# Nanobody mutations against a Salipaludibacillus lipoprotein

The target is the small peptidoglycan-associated lipoprotein from Salipaludibacillus.

Target sequence: MSRMLLIIFMSSCFYLTSCGSQAIVSNYPFLDTDGEEDTAVTILFSDDHDYSTENNYYDALIDVQQKHPNKLSNVNIVSQTDTELVQFYEIEQFPTLLLVDDLEVMLRIEGEKDVTSIYSKLDSTVKKQQERSS

Starting nanobody, numbered sequentially rather than by an antibody scheme: QVQLQESGGGLVQPGGSLRLSCTASESSLIIQEMGWYRQISGKERELVARIQNPNTSTDYSDSVKGRFTITRDNTKNTVYLQMNSLKRGDTAVYYCNAKLITRSGRAEIWGQGTQVTVSS

Predicted complex (target, then binder):
């Protein structure tokens, strides 16, 4: 009995996981980059109670966007209260910056970081995308 | 200092069309949302249309839905409002609004406004 329930549950979870991925894009259309190979989706998960640690991320993002125009999407700011997306990407700290391609996390930067560290990781990730495209 | 430059207002007959444009003047920023609000004489400023980043998520007031279209050119930091089938009730000052990220943090800015007058 428990083994049959596990098999049925595992099959249902696999099917529901597929449906869940389509549902997430339906609720968050910015995740669908359909045909934009050279543009990563940029997401900053933010704590509505404390923006003070976000400025280094903004500095780095502006610098990267100026150096690599049109290689990053505009920043999508997601509140900590958006539990669906927070749970989907398993966000445990704020701020958290993600670069995402086809729902897949290409870069994750968590917590308070200095501008140079954030910039270096963003710049490196963008350069890897450009090399794949050429 | 970031500024919004609006253009395209004017006088038009009922049933006519106008296209408003709004450009953010600064390249050292990230734009999260741009939109248009209007103030009809004697009333509070109200949403007309807005477009959020990154991709074309739009919101329209019921009074303009189906007649107005907001679009964005991310390469120019510019938003457009195509206004078709204009009615006398659309007469207002139209204000561009942007929610944006600067090096000093999040900001919201407003344009100076452009007059749209629908009259025969």
């Amino acid at each position: 009995m428990s083994r049959m329930l596990l098999i049925i549950f595992m099959s249902s979870c696999f099917y529901l996981t597929s449906c869940g991925s389509q549902a997430i894009v339906s609720n968050y259309p910015f995740l669908d980059t359909d045909g934009e190979e050279d543009t990563a989706v940029t997401i900053l998960f933010s704590d509505d109670h404390d923006y003070s640690t976000e400025n280094n991320y903004y500095d780095a993002l502006i610098d990267v966007q100026q150096k690599h125009p049109n290689k990053l999407s505009n920043v999508n700011i997601v509140s900590q209260t958006d539990t669906e997306l927070v749970q989907f990407y398993e966000i445990e700290q704020f701020p958290t910056l993600l670069l995402v391609d086809d729902l897949e996390v290409m870069l994750r930067i968590e917590g308070e970081k200095d501008v140079t560290s954030i910039y270096s990781k963003l710049d490196s990730t963008v350069k890897k995308q450009q090399e794949r495209s050429s | 200092q970031v500024q919004l430059q609006e253009s395209g207002g004017g006088l038009v007959q009922p049933g006519g069309s106008l296209r408003l444009s709004c450009t953010a003047s600064e390249s050292s920023l990230i734009i999260q949302e741009m939109g248009w609000y209007r103030q009809i004489s004697g009333k509070e400023r109200e949403l007309v249309a807005r477009i959020q980043n990154p991709n074309t998520s739009t919101d329209y007031s019921d009074s303009v839905k189906g007649r107005f279209t907001i679009t964005r050119d991310n390469t120019k930091n510019t938003v457009y409002l195509q206004m078709n089938s204009l009615k006398r009730g659309d007469t207002a000052v139209y204000y561009c609004n942007a929610k944006l990220i600067t090096r000093s943090g999040r900001a919201e800015i407003w344009g100076q406004g452009t007059q749209v007058t629908v009259s025969s």

All structures and outcomes are computational predictions, and none has been confirmed by experiment.

## Trial 1

The combination p.Gln32Leu + p.Asn53Gly + p.Pro54Gly + p.Thr56Leu gives a far better predicted binder than the starting design and becomes the baseline. In CDR1, Leu32 trades glutamine's hydrogen bond to the target's Val75 backbone for hydrophobic packing against Val75 and Ile77. In CDR2, the glycines give up contacts with target Asn74 and Phe30, but Gly54 forms a hydrogen bond between its backbone and that of target Ser73, perhaps because a smaller, more flexible loop can approach closely. Position 56 has no persistent contact before or after. No mutation can be credited alone.

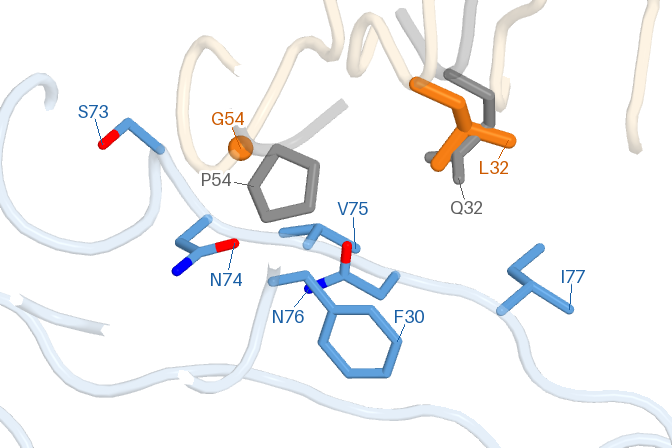
The p.Gln32Leu and p.Pro54Gly sites, with old side chains gray, new ones orange, and target residues, including Ser73, Val75 and Ile77, blue. These views use one predicted model apiece and draw its polar contacts as dashes; the description keeps to bonds found in a majority of the models.

## Trial 2

With p.Ile30Trp + p.Arg103Lys, the design comes out far behind the baseline in the prediction. Lys103 preserves arginine's salt bridges to target Asp59 and Asp63. Trp30 keeps target Leu61 and Val75 but exchanges Ile62 for polar Gln65 and Asn74, while binder Ser28, Leu32 and Ile101 also lose contacts. The indole may be too bulky here.

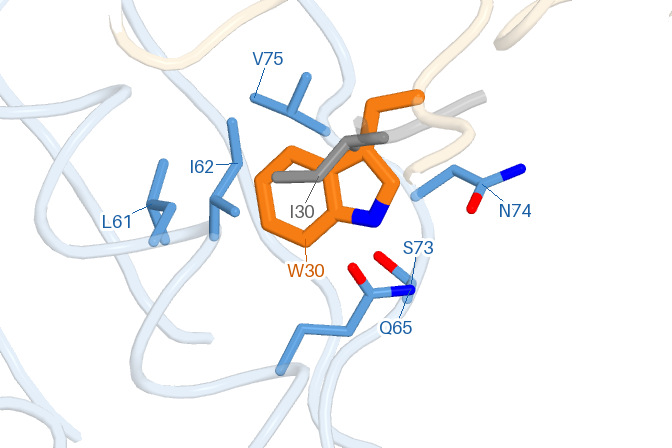
The p.Ile30Trp site among target Leu61, Ile62, Gln65 and Val75.

## Trial 3

The pair p.Ile101Val + p.Arg106Ser makes a much poorer predicted binder. In the baseline's CDR3, Ile101 rests against target Tyr58 and Ile77. Arg106 hydrogen-bonds to target Ser46 and Tyr58, lies against Tyr51, Tyr58 and Ile77, and forms a salt bridge with Glu54. Shorter side chains presumably cannot sustain this network, although the variant cannot be placed reliably.

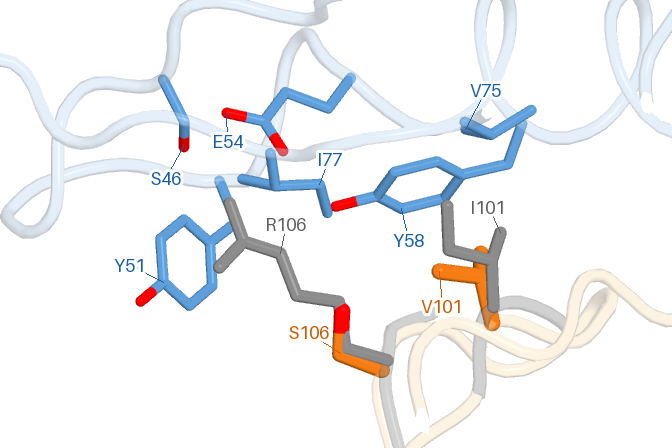
The p.Ile101Val + p.Arg106Ser variant overlaid on the baseline pose, near target Glu54, Tyr58 and Ile77.

## Trial 4

Introducing p.Thr58Ile + p.Arg103Tyr puts the design ahead in the prediction, and both mutations join the baseline. Tyr103 replaces arginine's salt bridges with packing against target Asp59 and a hydrogen bond to Asp63, still touching Ile62, so a positive charge seems unnecessary here. Binder position 58 stays off the interface, though an indirect contribution is possible. Binder Ile30, Leu56 and Asn74 gain contacts with target Gln65, Phe30 and Ser73, respectively.

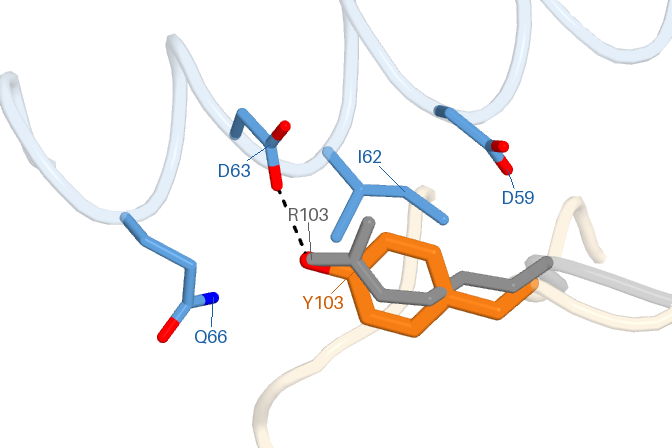
The p.Arg103Tyr site beside target Asp59, Ile62 and Asp63.

## Trial 5

The variant p.Gly53Ser + p.Arg106Tyr falls far behind in the prediction. Its position on the target is uncertain, leaving its contacts unknown. Baseline Gly53 only grazes the target, whereas Arg106 is extensively engaged. Tyrosine cannot reproduce the salt bridge to target Glu54, which may contribute.

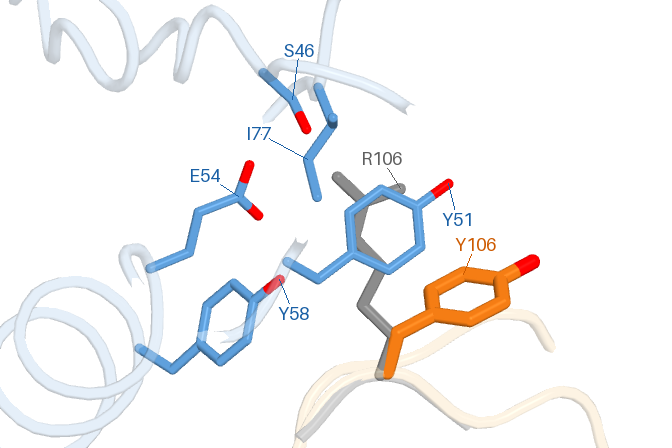
The p.Arg106Tyr mutation overlaid on the baseline pose, near target Tyr51, Glu54 and Tyr58.

## Trial 6

Combining p.Gly53Thr + p.Ile101Leu yields a poorer predicted binder. Thr53 finds no lasting partner, and Leu101 retains target Tyr58 but loses Ile77, suggesting that isoleucine's branching fits better. Binder Leu32 loses target Val75, and binder Asn55 replaces Leu56 against target Phe30.

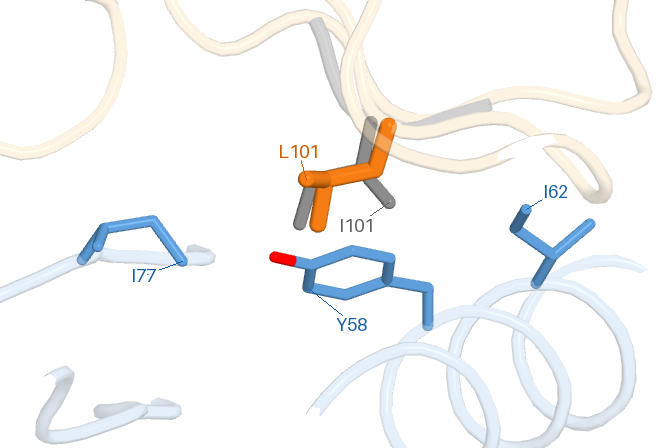
The p.Ile101Leu site with target Tyr58, Ile62 and Ile77.

## Trial 7

For p.Ile101Val + p.Arg106Lys, the result is a far poorer predicted binder, with no dependable pose. Lysine keeps the charge but lacks arginine's flat guanidinium group, suited to hydrogen bonding with target Ser46 and Tyr58. Charge alone may be insufficient, but Val101, shared with trial 3, could also be responsible.

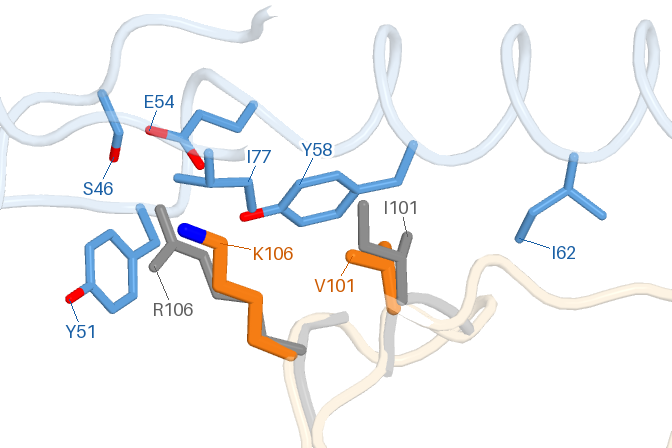
The p.Ile101Val + p.Arg106Lys variant overlaid on the baseline pose, near target Ser46, Glu54 and Tyr58.

## Trial 8

The mutations p.Leu29Phe + p.Gly105Ile leave the design far behind in the prediction. Phe29 loses leucine's backbone hydrogen bond to target Gln65, and Ile105 loses glycine's faint contact with target Tyr58. The nanobody shifts and sheds packing at Ile30 and Leu32, possibly to accommodate the added bulk.

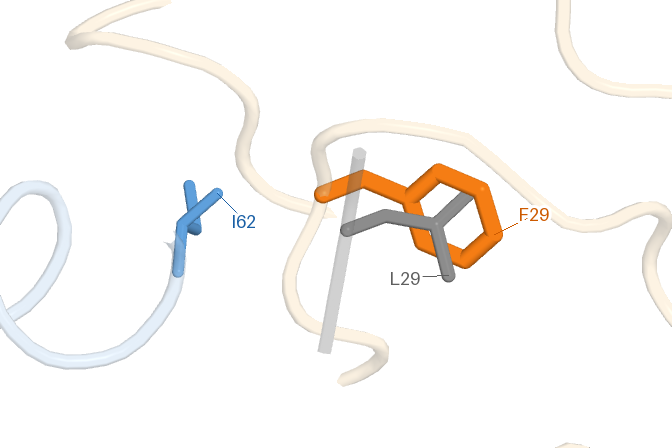
The p.Leu29Phe site beside target Ile62.

## Trial 9

Together, p.Gly53Ala + p.Ile101Leu + p.Tyr103Phe + p.Arg106Tyr produce a much poorer predicted binder. They remove both the hydroxyl available to target Asp63 and the charge paired with Glu54. No reliable arrangement emerges, as with every earlier replacement of binder Arg106, although none isolates that residue.

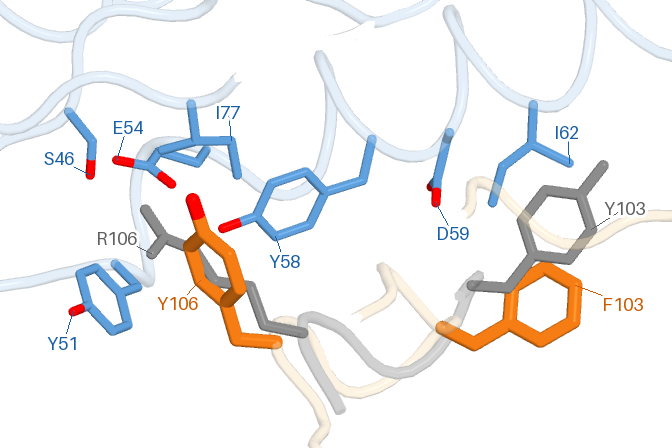
The p.Tyr103Phe and p.Arg106Tyr mutations overlaid on the baseline pose, near target Glu54, Tyr58 and Asp59.

## Trial 10

The design carrying p.Leu32Phe + p.Leu56Ile comes out behind in the prediction. Ile56 maintains contact with target Phe30, but Phe32 touches only Ile77 of the target's Val75 and Ile77 pair. Since both replacements remain hydrophobic, shape probably matters.

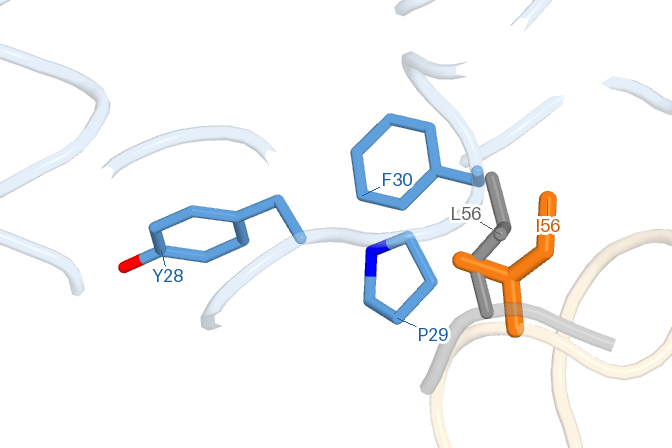
The p.Leu56Ile site near target Tyr28, Pro29 and Phe30, with the baseline binder overlaid on the new pose.

## Trial 11

With p.Leu56Glu + p.Tyr103Phe, the nanobody is a far poorer predicted binder. Glu56 leaves target Phe30, an unlikely partner for a carboxylate, and binder Asn55 takes over that contact. Phe103 still lies against target Asp59 and Ile62 but has no hydroxyl to bond with Asp63. Either loss could explain the decline.

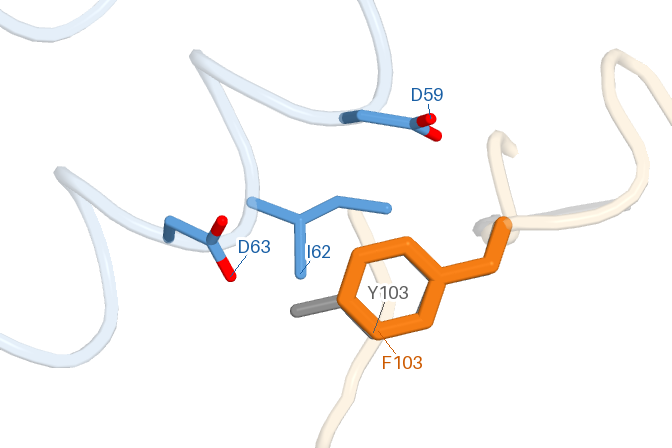
The p.Tyr103Phe site beside target Asp59, Ile62 and Asp63.

## Trial 12

The pair p.Ser28Thr + p.Gly53Ala trails the baseline in the prediction. Thr28, like serine, only brushes target Ile62 and Gln66, while Ala53, like glycine, skims the region around target Asn74. These contacts explain little, though binder Ile30 and Asn74 lose their packing against target Gln65 and Ser73, respectively.

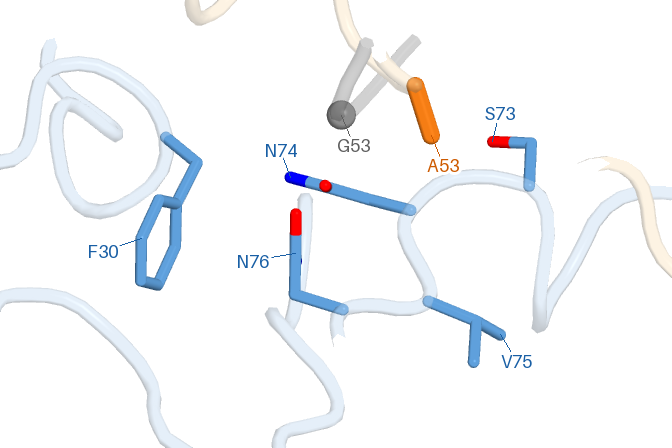
The p.Gly53Ala site near target Phe30 and Ser73 through Asn76.

## Trial 13

Applying p.Gly54Pro + p.Gly105His gives a much poorer predicted binder. Pro54 turns a light touch on target Asn74 into packing, and His105 remains peripheral. The pose changes, adding contacts at binder Tyr103 and Ser104 but separating Leu56 from target Phe30. The gains may not compensate for that loss or for reduced loop flexibility.

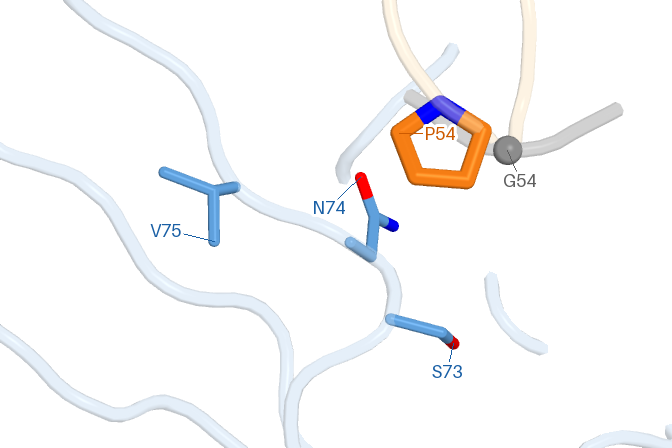
The p.Gly54Pro site beside target Ser73, Asn74 and Val75.

## Trial 14

The set p.Ile30Trp + p.Gly53Thr + p.Leu56Asp + p.Ser57Met lands far behind in the prediction. Trp30 hydrogen-bonds to target Gln65 but again loses Ile62, and none of the mutated CDR2 residues holds a contact, even with target Phe30. The nanobody moves, and its Leu32 and Ile101 lose the same packing as in trial 2, consistent with crowding by tryptophan.

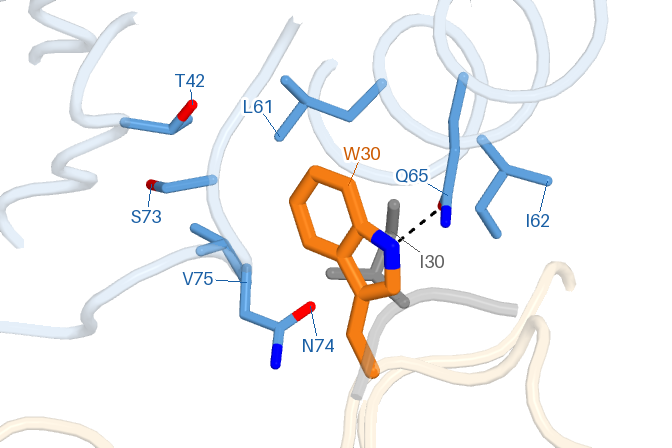
The p.Ile30Trp site among target Leu61, Ile62, Gln65 and Asn74.

## Trial 15

The combination p.Leu29Ile + p.Gln52Ser makes a better predicted binder and becomes the baseline. Ile29 preserves the backbone hydrogen bond to target Gln65, position 52 has no persistent contact before or after, and binder Asn74 loses target Ser73. The contacts do not explain the gain.

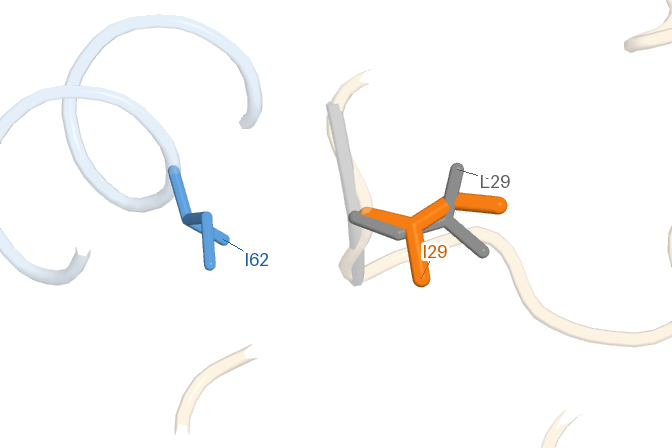
The p.Leu29Ile site beside target Ile62.

## Trial 16

Adding p.Gly53His + p.Gly54Asn puts the design behind in the prediction. Where glycine made only glancing contact, His53 packs against target Ser73 and Asn74 and hydrogen-bonds to their backbone, while Asn54 stays marginal. However, binder Ile30 loses target Gln65 and binder Leu56 loses target Thr33, which may outweigh the new bonds.

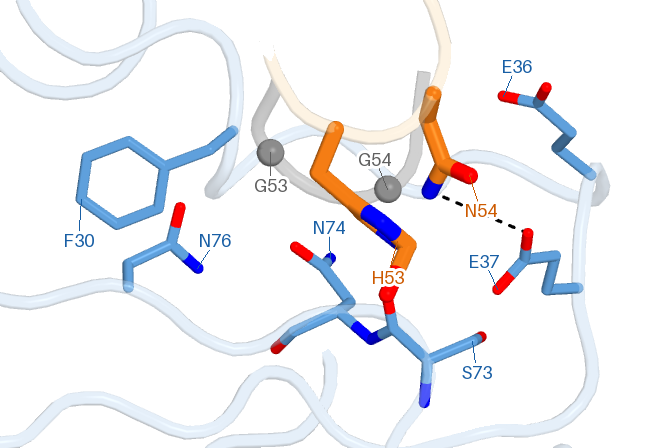
The p.Gly53His + p.Gly54Asn sites near target Phe30, Ser73 and Asn74.

## What the predictions favor

The best design is that of trial 15, a far better predicted binder than the start, with a confidently modelled interface. It carries p.Leu29Ile + p.Gln32Leu + p.Gln52Ser + p.Asn53Gly + p.Pro54Gly + p.Thr56Leu + p.Thr58Ile + p.Arg103Tyr.

Final sequence: QVQLQESGGGLVQPGGSLRLSCTASESSIIILEMGWYRQISGKERELVARISGGNLSIDYSDSVKGRFTITRDNTKNTVYLQMNSLKRGDTAVYYCNAKLITYSGRAEIWGQGTQVTVSS

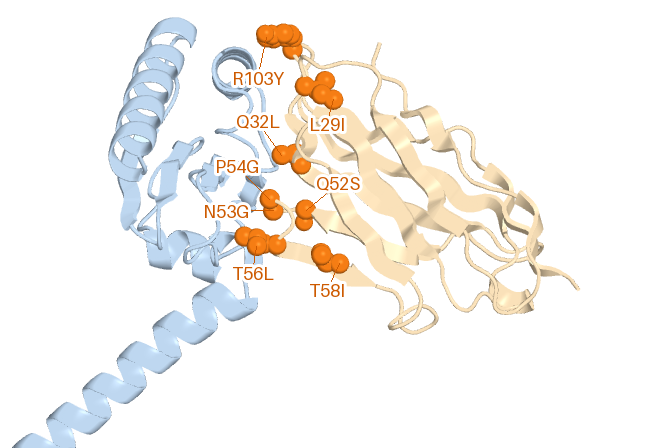
The final complex, with the target pale blue, the binder pale orange and side chains that differ from the start as orange spheres.

Because mutations always come in groups, preferences at single positions are inferences. The predictions favor aliphatic side chains of particular shapes: Ile30, Leu32 and Ile101 over the target patch of Tyr58, Leu61, Ile62, Val75 and Ile77, and Leu56 against target Phe30 and Thr33. They also favor residues that combine packing with polar bonds: Tyr103 reaching target Asp63, and Arg106 engaging target Ser46, Tyr51, Glu54 and Tyr58. Backbone hydrogen bonds from binder Ser27 and Ile29 to target Gln66 and Gln65 complete the interface, and glycine appears preferred at binder positions 53, 54 and 105.

The predictions disfavor designs that replace Arg106, place aromatic bulk at binder positions 29, 30 or 32, put an acid at 56, or remove the Tyr103 hydroxyl. New contacts tend not to help when they come at the expense of existing hydrophobic packing.